The target was a Dabb family protein from Burkholderiaceae.

Target sequence: MYLHIVMMAFNKEISPSLRTQFEKWFQNTARDCDGVERFDFVDNQSRTSASYSHALVSVFSSKQALDAYRASAAHSKMMAELGYYIKEIAVLDTDLEQHCRL

Starting nanobody, numbered sequentially along the chain: DVQLQASGGGSVQAGGSLRLSCVASQNLSPNILAGWYRQVPGSQRERVALIAGSDSRYAGSVEGRFTISRDNAKNSIYLQMNNLKPEDSAVYYCRAFQDGSYWGQGTQVTVSS

Predicted starting complex, target first:
Amino acid sequence: MYLHIVMMAFNKEISPSLRTQFEKWFQNTARDCDGVERFDFVDNQSRTSASYSHALVSVFSSKQALDAYRASAAHSKMMAELGYYIKEIAVLDTDLEQHCRL
Amino acid sequence: DVQLQASGGGSVQAGGSLRLSCVASQNLSPNILAGWYRQVPGSQRERVALIAGSDSRYAGSVEGRFTISRDNAKNSIYLQMNNLKPEDSAVYYCRAFQDGSYWGQGTQVTVSS
């Protein structure tokens, strides 16, 4: 299982209608990708780093599945649209199988 | 880290053209989001043009006049600016999103009446 988290800060406040548009873009991007185990657009409810108001939280069956997702035409189109609203991003990519068991 | 070097700014009369170049210090993935922003003193940087893979988007004020492109073999992103207007005068910055967000140094564009 390969974890892909993208924290997003936006250059404007995200209205409910704009949030719905973002969800549609993300859903369209993930729809035809194999190996997507989890794919959620979520609010950041933490007080720390609150400028990163939203995140994509995703899990792929493998790094190859994540790489195929990132290389897709649907992903490029989504990034060009969403990028209009992005102020900043922070990305965590990690292999869940190699990390400590707590 | 990715370092971005922006160049190609200068002075031009209204109606003229300039081509901006942005060269990355290391290979950028072909489908990453990249673009050009501009800033006048006292304002925030504003988006001018973005590219991801073969898809591009433009600010309404430059659409039809500016063209963003990339050359993956040269690790470069370009902004062709045609029919320049005085209101296009700004410092132009390139930006790339690869595992993080990176800015180039600015290049000044000055368009005189």

All structures and outcomes reported here came from computational prediction rather than measurement.

## Variant 1: position 31

In the binder's CDR1, asparagine 31, which hydrogen-bonded to the backbone of the target's Ala71, was changed to tyrosine. The replacement was a predicted improvement for binding, and this variant became the reference. Tyr31 lay against Ala71 instead, suggesting that a broad ring covering this surface was worth more than the small polar contact.

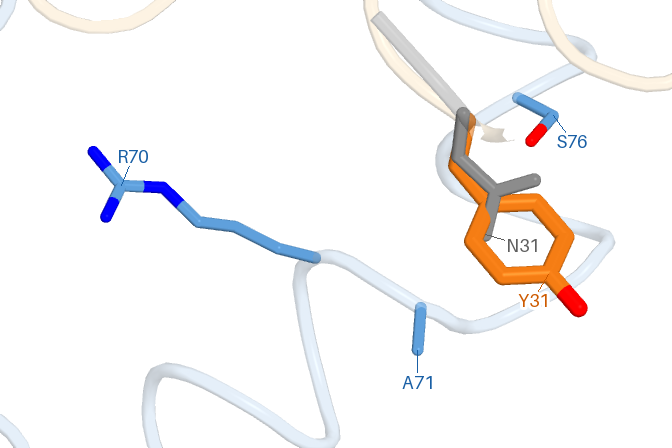
Asparagine 31 to tyrosine, with the old side chain gray, the new one orange and the target's Arg70, Ala71 and Ser76 blue. Here and below, any dashes link polar atoms that lie close in one sampled model; the text goes by what most predictions agree on, which may be fewer bonds.

## Variant 2: position 99

Aspartate 99 in CDR3, which grazed the target's Val91, was changed to isoleucine. The binder was expected to bind far worse, and the reference stood. No reliable complex could be modelled. The slight original contact did not explain this, although a branched, hydrophobic side chain may have disturbed the loop's shape.

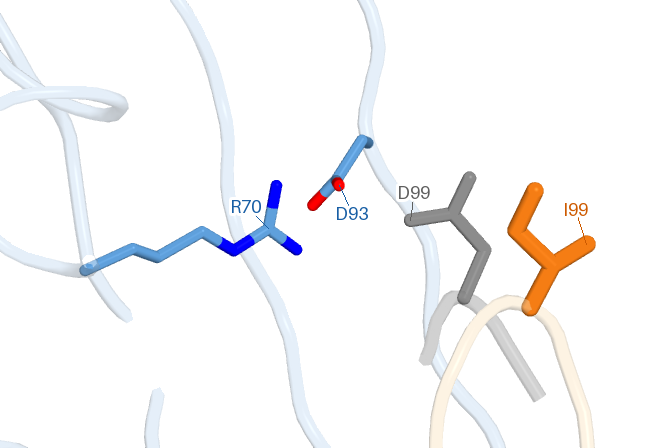
Aspartate 99 to isoleucine, overlaid on the earlier pose near the target's Arg70 and Asp93.

## Variant 3: position 55

Aspartate 55 in CDR2, which rested against the target's Lys77, was changed to alanine. Set against the reference, the variant showed superior predicted binding and succeeded it. Ala55 contacted the target's Ser76, while the binder's Arg57 gained contact with the target's Tyr84. A compact methyl group probably fitted this helix better than a carboxylate, even beside a lysine.

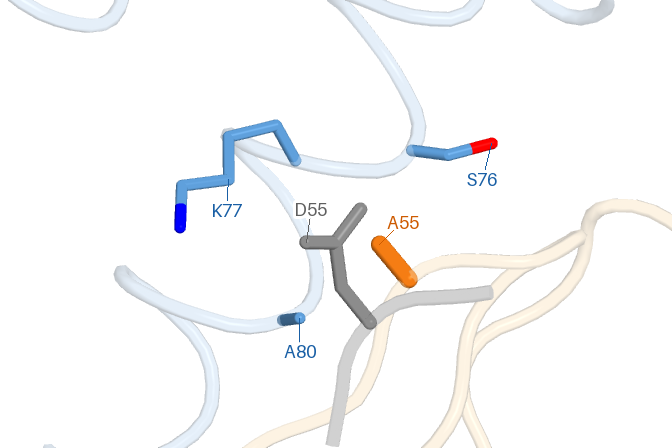
Aspartate 55 to alanine, near the target's Ser76, Lys77 and Ala80.

## Variant 4: positions 31 and 52

Tyrosine 31, lying against the target's Arg70 and Ala71, and alanine 52 in CDR2, against its Ser76, were both changed to proline. Predicted affinity decreased sharply, and the pair was discarded. The variant could not be placed on the target with confidence. Proline restricts the backbone and could have distorted either loop.

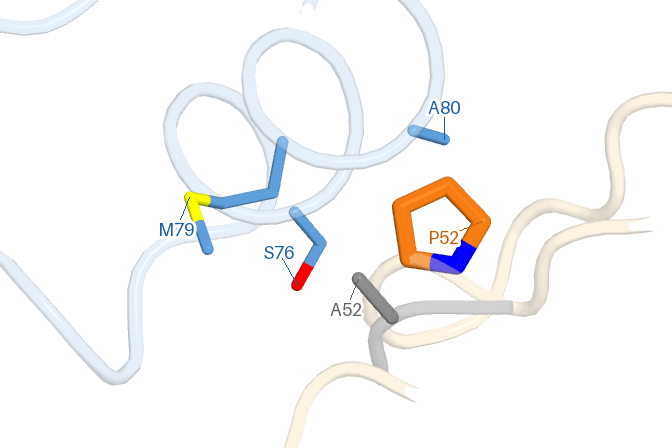
Alanine 52 to proline, overlaid on the earlier pose near the target's Ser76, Met79 and Ala80.

## Variant 5: positions 54 and 98

Serine 54 in CDR2 was changed to aspartate, and glutamine 98 in CDR3 to tyrosine; neither original residue had a consistent target contact. Together they improved predicted binding and were carried forward. Asp54 made no lasting contact, while Tyr98 brushed the target's Ile89 and Val91. Such light contacts explained little, and neither replacement could be credited alone.

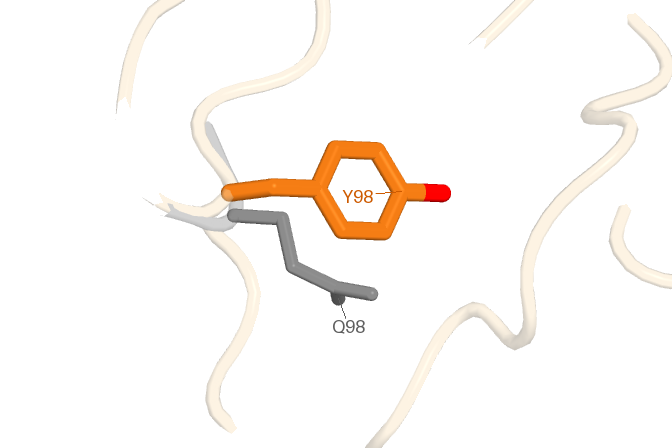
Glutamine 98 to tyrosine, with no target residue close enough to be drawn.

## Variant 6: positions 53 and 55

In CDR2, glycine 53, which only skimmed the target's Ser76, was changed to leucine, and alanine 55, which rested on that serine, to glycine. The binder was expected to bind far worse, so the reference was kept. Its position on the target became uncertain. Crowding at 53, loss of the methyl group at 55, or both may have been responsible.

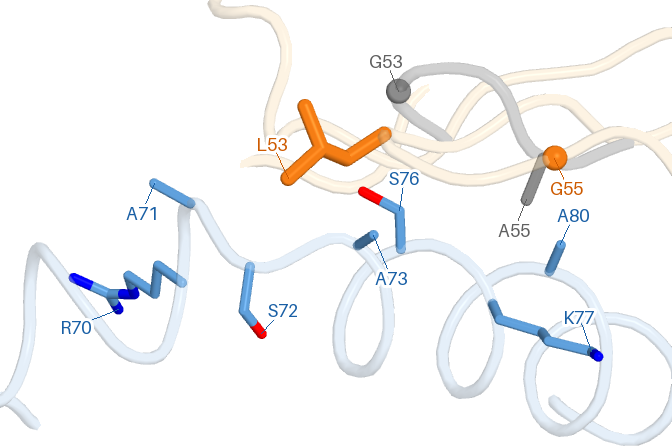
Glycine 53 to leucine and alanine 55 to glycine, overlaid on the earlier pose near the target's Ala71, Ser76 and Lys77.

## Variant 7: position 52

Alanine 52, in contact with the target's Ser76, was changed to glutamine. Modelled binding proved far inferior to that of the reference, which remained in place. No dependable binding arrangement emerged. The alanine sat directly against the target helix, which probably left too little room for a long polar side chain.

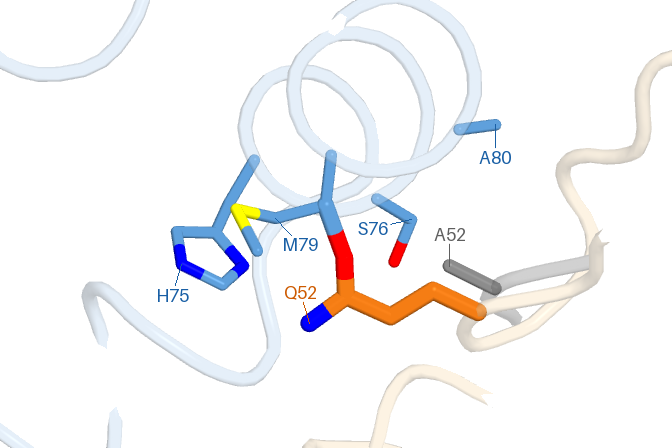
Alanine 52 to glutamine, near the target's His75, Ser76, Met79 and Ala80.

## Variant 8: position 53

Glycine 53, at the margin of the target's Ser76, was changed to glutamine. Predicted affinity decreased, and the glycine was retained. Gln53 nevertheless lay against Ser76 and hydrogen-bonded both to it and to the backbone of the target's Ala71. These additions did not account for the decline; the loop may have needed glycine's small size or backbone freedom.

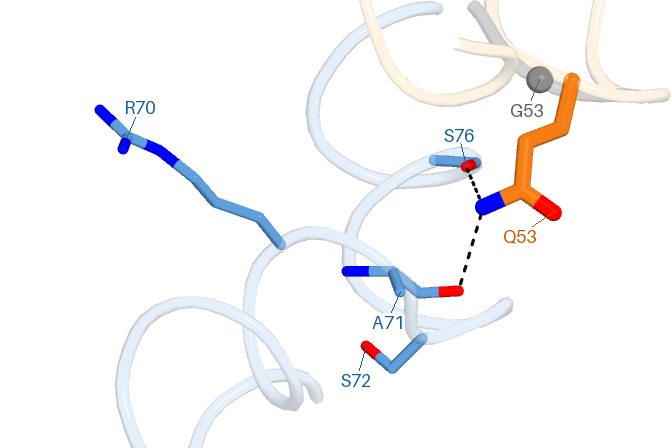
Glycine 53 to glutamine, near the target's Arg70, Ala71, Ser72 and Ser76.

## Variant 9: position 50

Leucine 50 in CDR2, which covered the target's Gly83 and Tyr84, was changed to serine. This was a setback for predicted binding and was not adopted. Ser50 only just reached the target's Ala80, and the binder's framework Arg47 lost a hydrogen bond to the Tyr84 backbone. Serine was probably too short and polar to fill the space beside the target's glycine and aromatic ring.

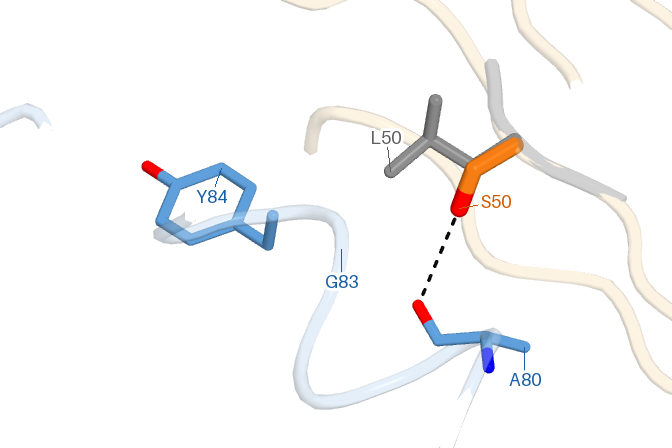
Leucine 50 to serine, near the target's Ala80, Gly83 and Tyr84.

## Variant 10: position 95

Arginine 95 in CDR3, which hydrogen-bonded to the backbone of the target's Lys87 and formed a salt bridge with its Glu88, was changed to serine. The binder was expected to bind far worse, and the arginine stayed.

Ser95 had no persistent target contact, and the binder's Asp99 lost a backbone-to-backbone hydrogen bond with the target's Val91. The binder's Ser101 and Trp103 gained contacts with Glu88, and Ser101 also bonded to the target's Ile89 backbone. These apparently could not substitute for arginine's reach and positive charge.

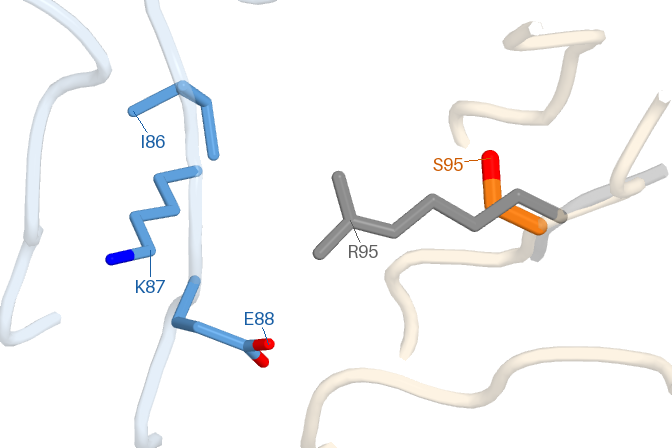
Arginine 95 to serine, near the target's Ile86, Lys87 and Glu88.

## Variant 11: positions 31 and 58

Tyrosine 31, against the target's Arg70, was changed to histidine, and tyrosine 58 in CDR2, which grazed the target's Tyr84, to glutamate. Predicted binding was essentially indistinguishable from that of the reference, which was kept. His31 preserved the Arg70 contact, Glu58 had no regular partner, and the binder's Arg57 no longer lay against the target's Glu81. Histidine's ring may have stood in for tyrosine's, although opposing effects could have cancelled.

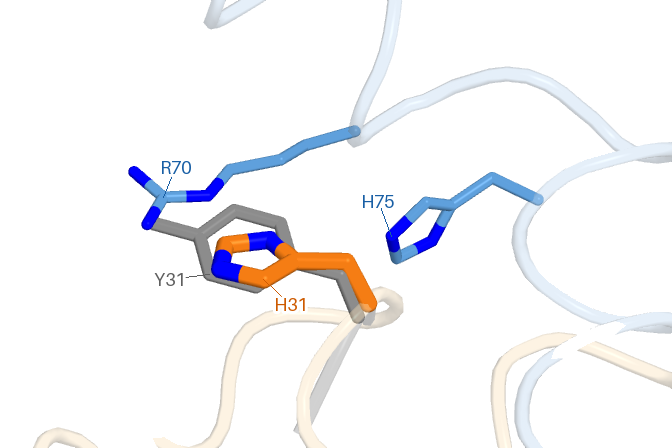
Tyrosine 31 to histidine, near the target's Arg70 and His75.

## Variant 12: position 100

Glycine 100 in CDR3, in marginal contact with the target's Ile89, was changed to arginine. Predicted affinity increased, making this variant the reference. Arg100 lightly touched the target's Glu88 and Ile89, and the backbone of the binder's Ser101 gained a hydrogen bond to Glu88. Positive charge near the glutamate may have helped, although no salt bridge from Arg100 was seen.

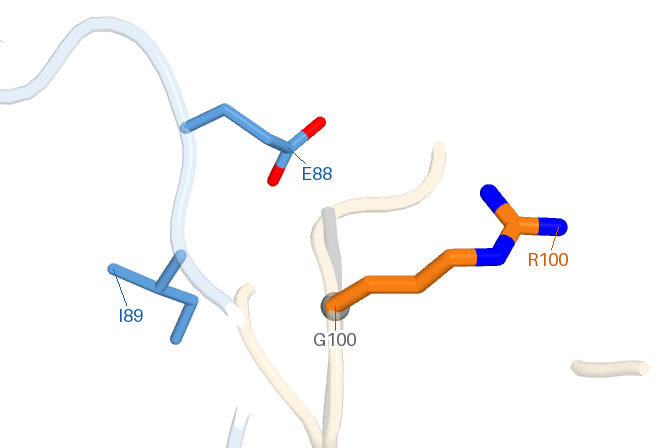
Glycine 100 to arginine, near the target's Glu88 and Ile89.

## Variant 13: positions 52 and 53

Alanine 52, resting on the target's Ser76, was changed to glutamate, and glycine 53, which skimmed the same residue, to tyrosine. The pair was a large setback for predicted binding and was dropped. The modelling gave no trustworthy complex. Crowding against the helix was plausible, since enlarging either position alone had already been unfavorable.

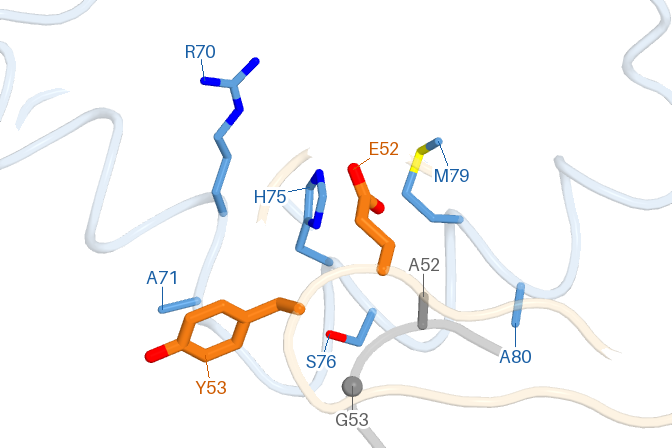
Alanine 52 to glutamate and glycine 53 to tyrosine, near the target's Ala71, Ser76, Met79 and Ala80.

## Variant 14: position 52

Alanine 52, still against the target's Ser76, was changed to valine. The binder was expected to bind worse, leaving the reference unchanged. Val52 reached the target's Met79 and Ala80 as well as Ser76, but the binder's Ala55 lost its Ser76 contact. Even this modest enlargement may have propped the loop away from the helix.

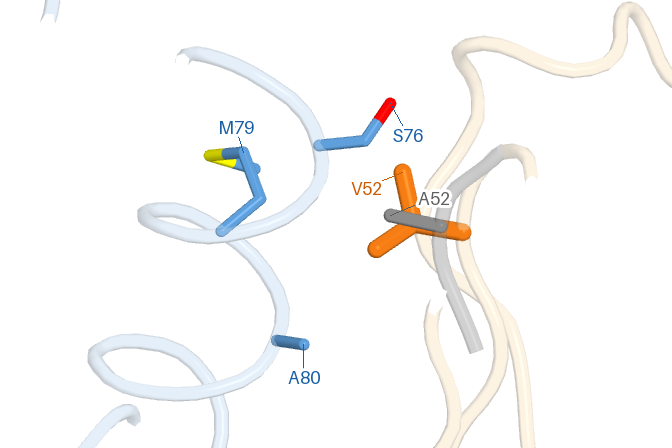
Alanine 52 to valine, near the target's Ser76, Met79 and Ala80.

## Variant 15: position 54

Aspartate 54, which by then brushed the target's Ser76, was changed to histidine. Modelled binding was about equal to that of the reference, and the aspartate remained. His54 made no sustained target contact. The position appeared peripheral, with little need for a negative charge.

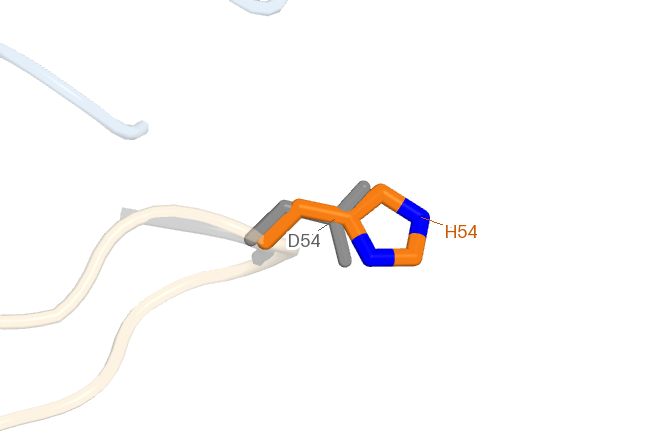
Aspartate 54 to histidine, with no target residue close enough to be drawn.

## Variant 16: position 33

Leucine 33 in CDR1, which lay against the target's Met79, was changed to glutamine. Predicted affinity decreased greatly, and the leucine was kept. Gln33 hydrogen-bonded to the Met79 backbone, while the binder's Ala55 lost contact with the target's Ser76. One polar bond was apparently a poor exchange for hydrophobic packing against methionine.

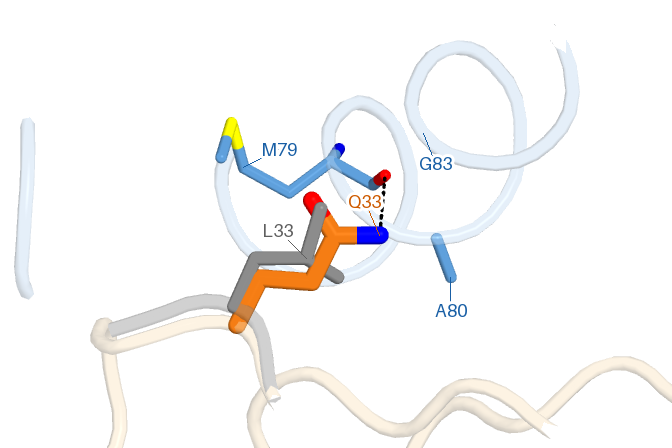
Leucine 33 to glutamine, near the target's Met79, Ala80 and Gly83.

## Variant 17: position 31

Tyrosine 31, in contact with the target's Arg70, was changed to leucine. The replacement was a setback for predicted binding, and the reference held. Leu31 touched both Arg70 and the target's Ala71, so contact itself was not lacking. A flat ring may have suited the arginine better than an aliphatic branch, in keeping with the apparent tolerance of histidine.

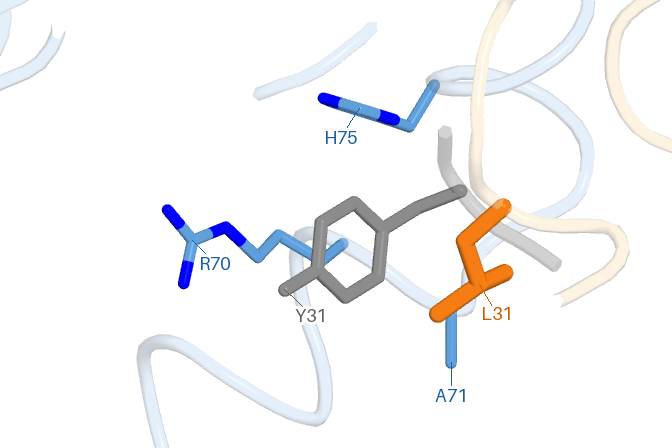
Tyrosine 31 to leucine, near the target's Arg70, Ala71 and His75.

## The resulting design

The best design overall was variant 12, which carried Tyr31, Asp54, Ala55, Tyr98 and Arg100. Its interface was modelled with confidence, and its predicted binding was far better than that of the starting nanobody.

Final sequence: DVQLQASGGGSVQAGGSLRLSCVASQNLSPYILAGWYRQVPGSQRERVALIAGDASRYAGSVEGRFTISRDNAKNSIYLQMNNLKPEDSAVYYCRAFYDRSYWGQGTQVTVSS

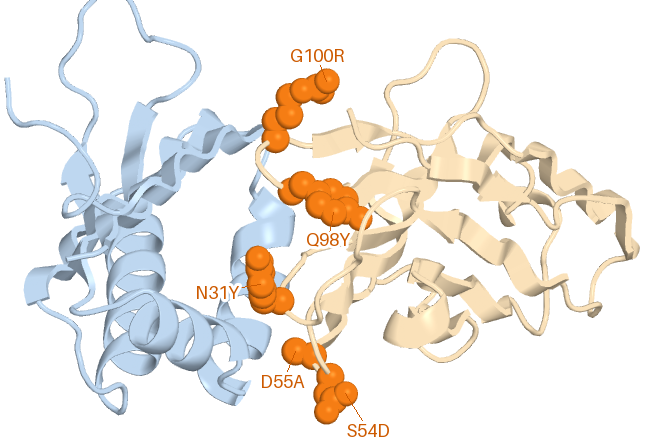
The whole final complex, with the target pale blue, the binder pale orange and side chains differing from the start as orange spheres.

Along the target's helical surface, the predictions favored an aromatic residue at binder position 31 against Arg70, and hydrophobic leucines at 33 against Met79 and at 50 against Gly83 and Tyr84. Near the target's Ser76 they favored small residues: Ala52, Gly53 and Ala55. The binder's Arg47 and Arg57 engaged the target's Tyr84, with Arg57 also forming a salt bridge to Glu81, though neither arginine was varied.

Along the target's strand, the predictions favored arginines at binder positions 95 and 100, near Lys87 and Glu88, and retention of Asp99, whose backbone paired with the target's Val91. The binder's Phe97 covered the target's Ile86 and Ile89, and its Ser101 hydrogen-bonded to Glu88; both went untested.

The predictions argued against bulk at binder positions 52 and 53, polar substitutes for the two leucines, shortening Arg95, isoleucine at 99, and paired prolines at 31 and 52. Added hydrogen bonds did not compensate where close fit or hydrophobic contact appeared to be lost.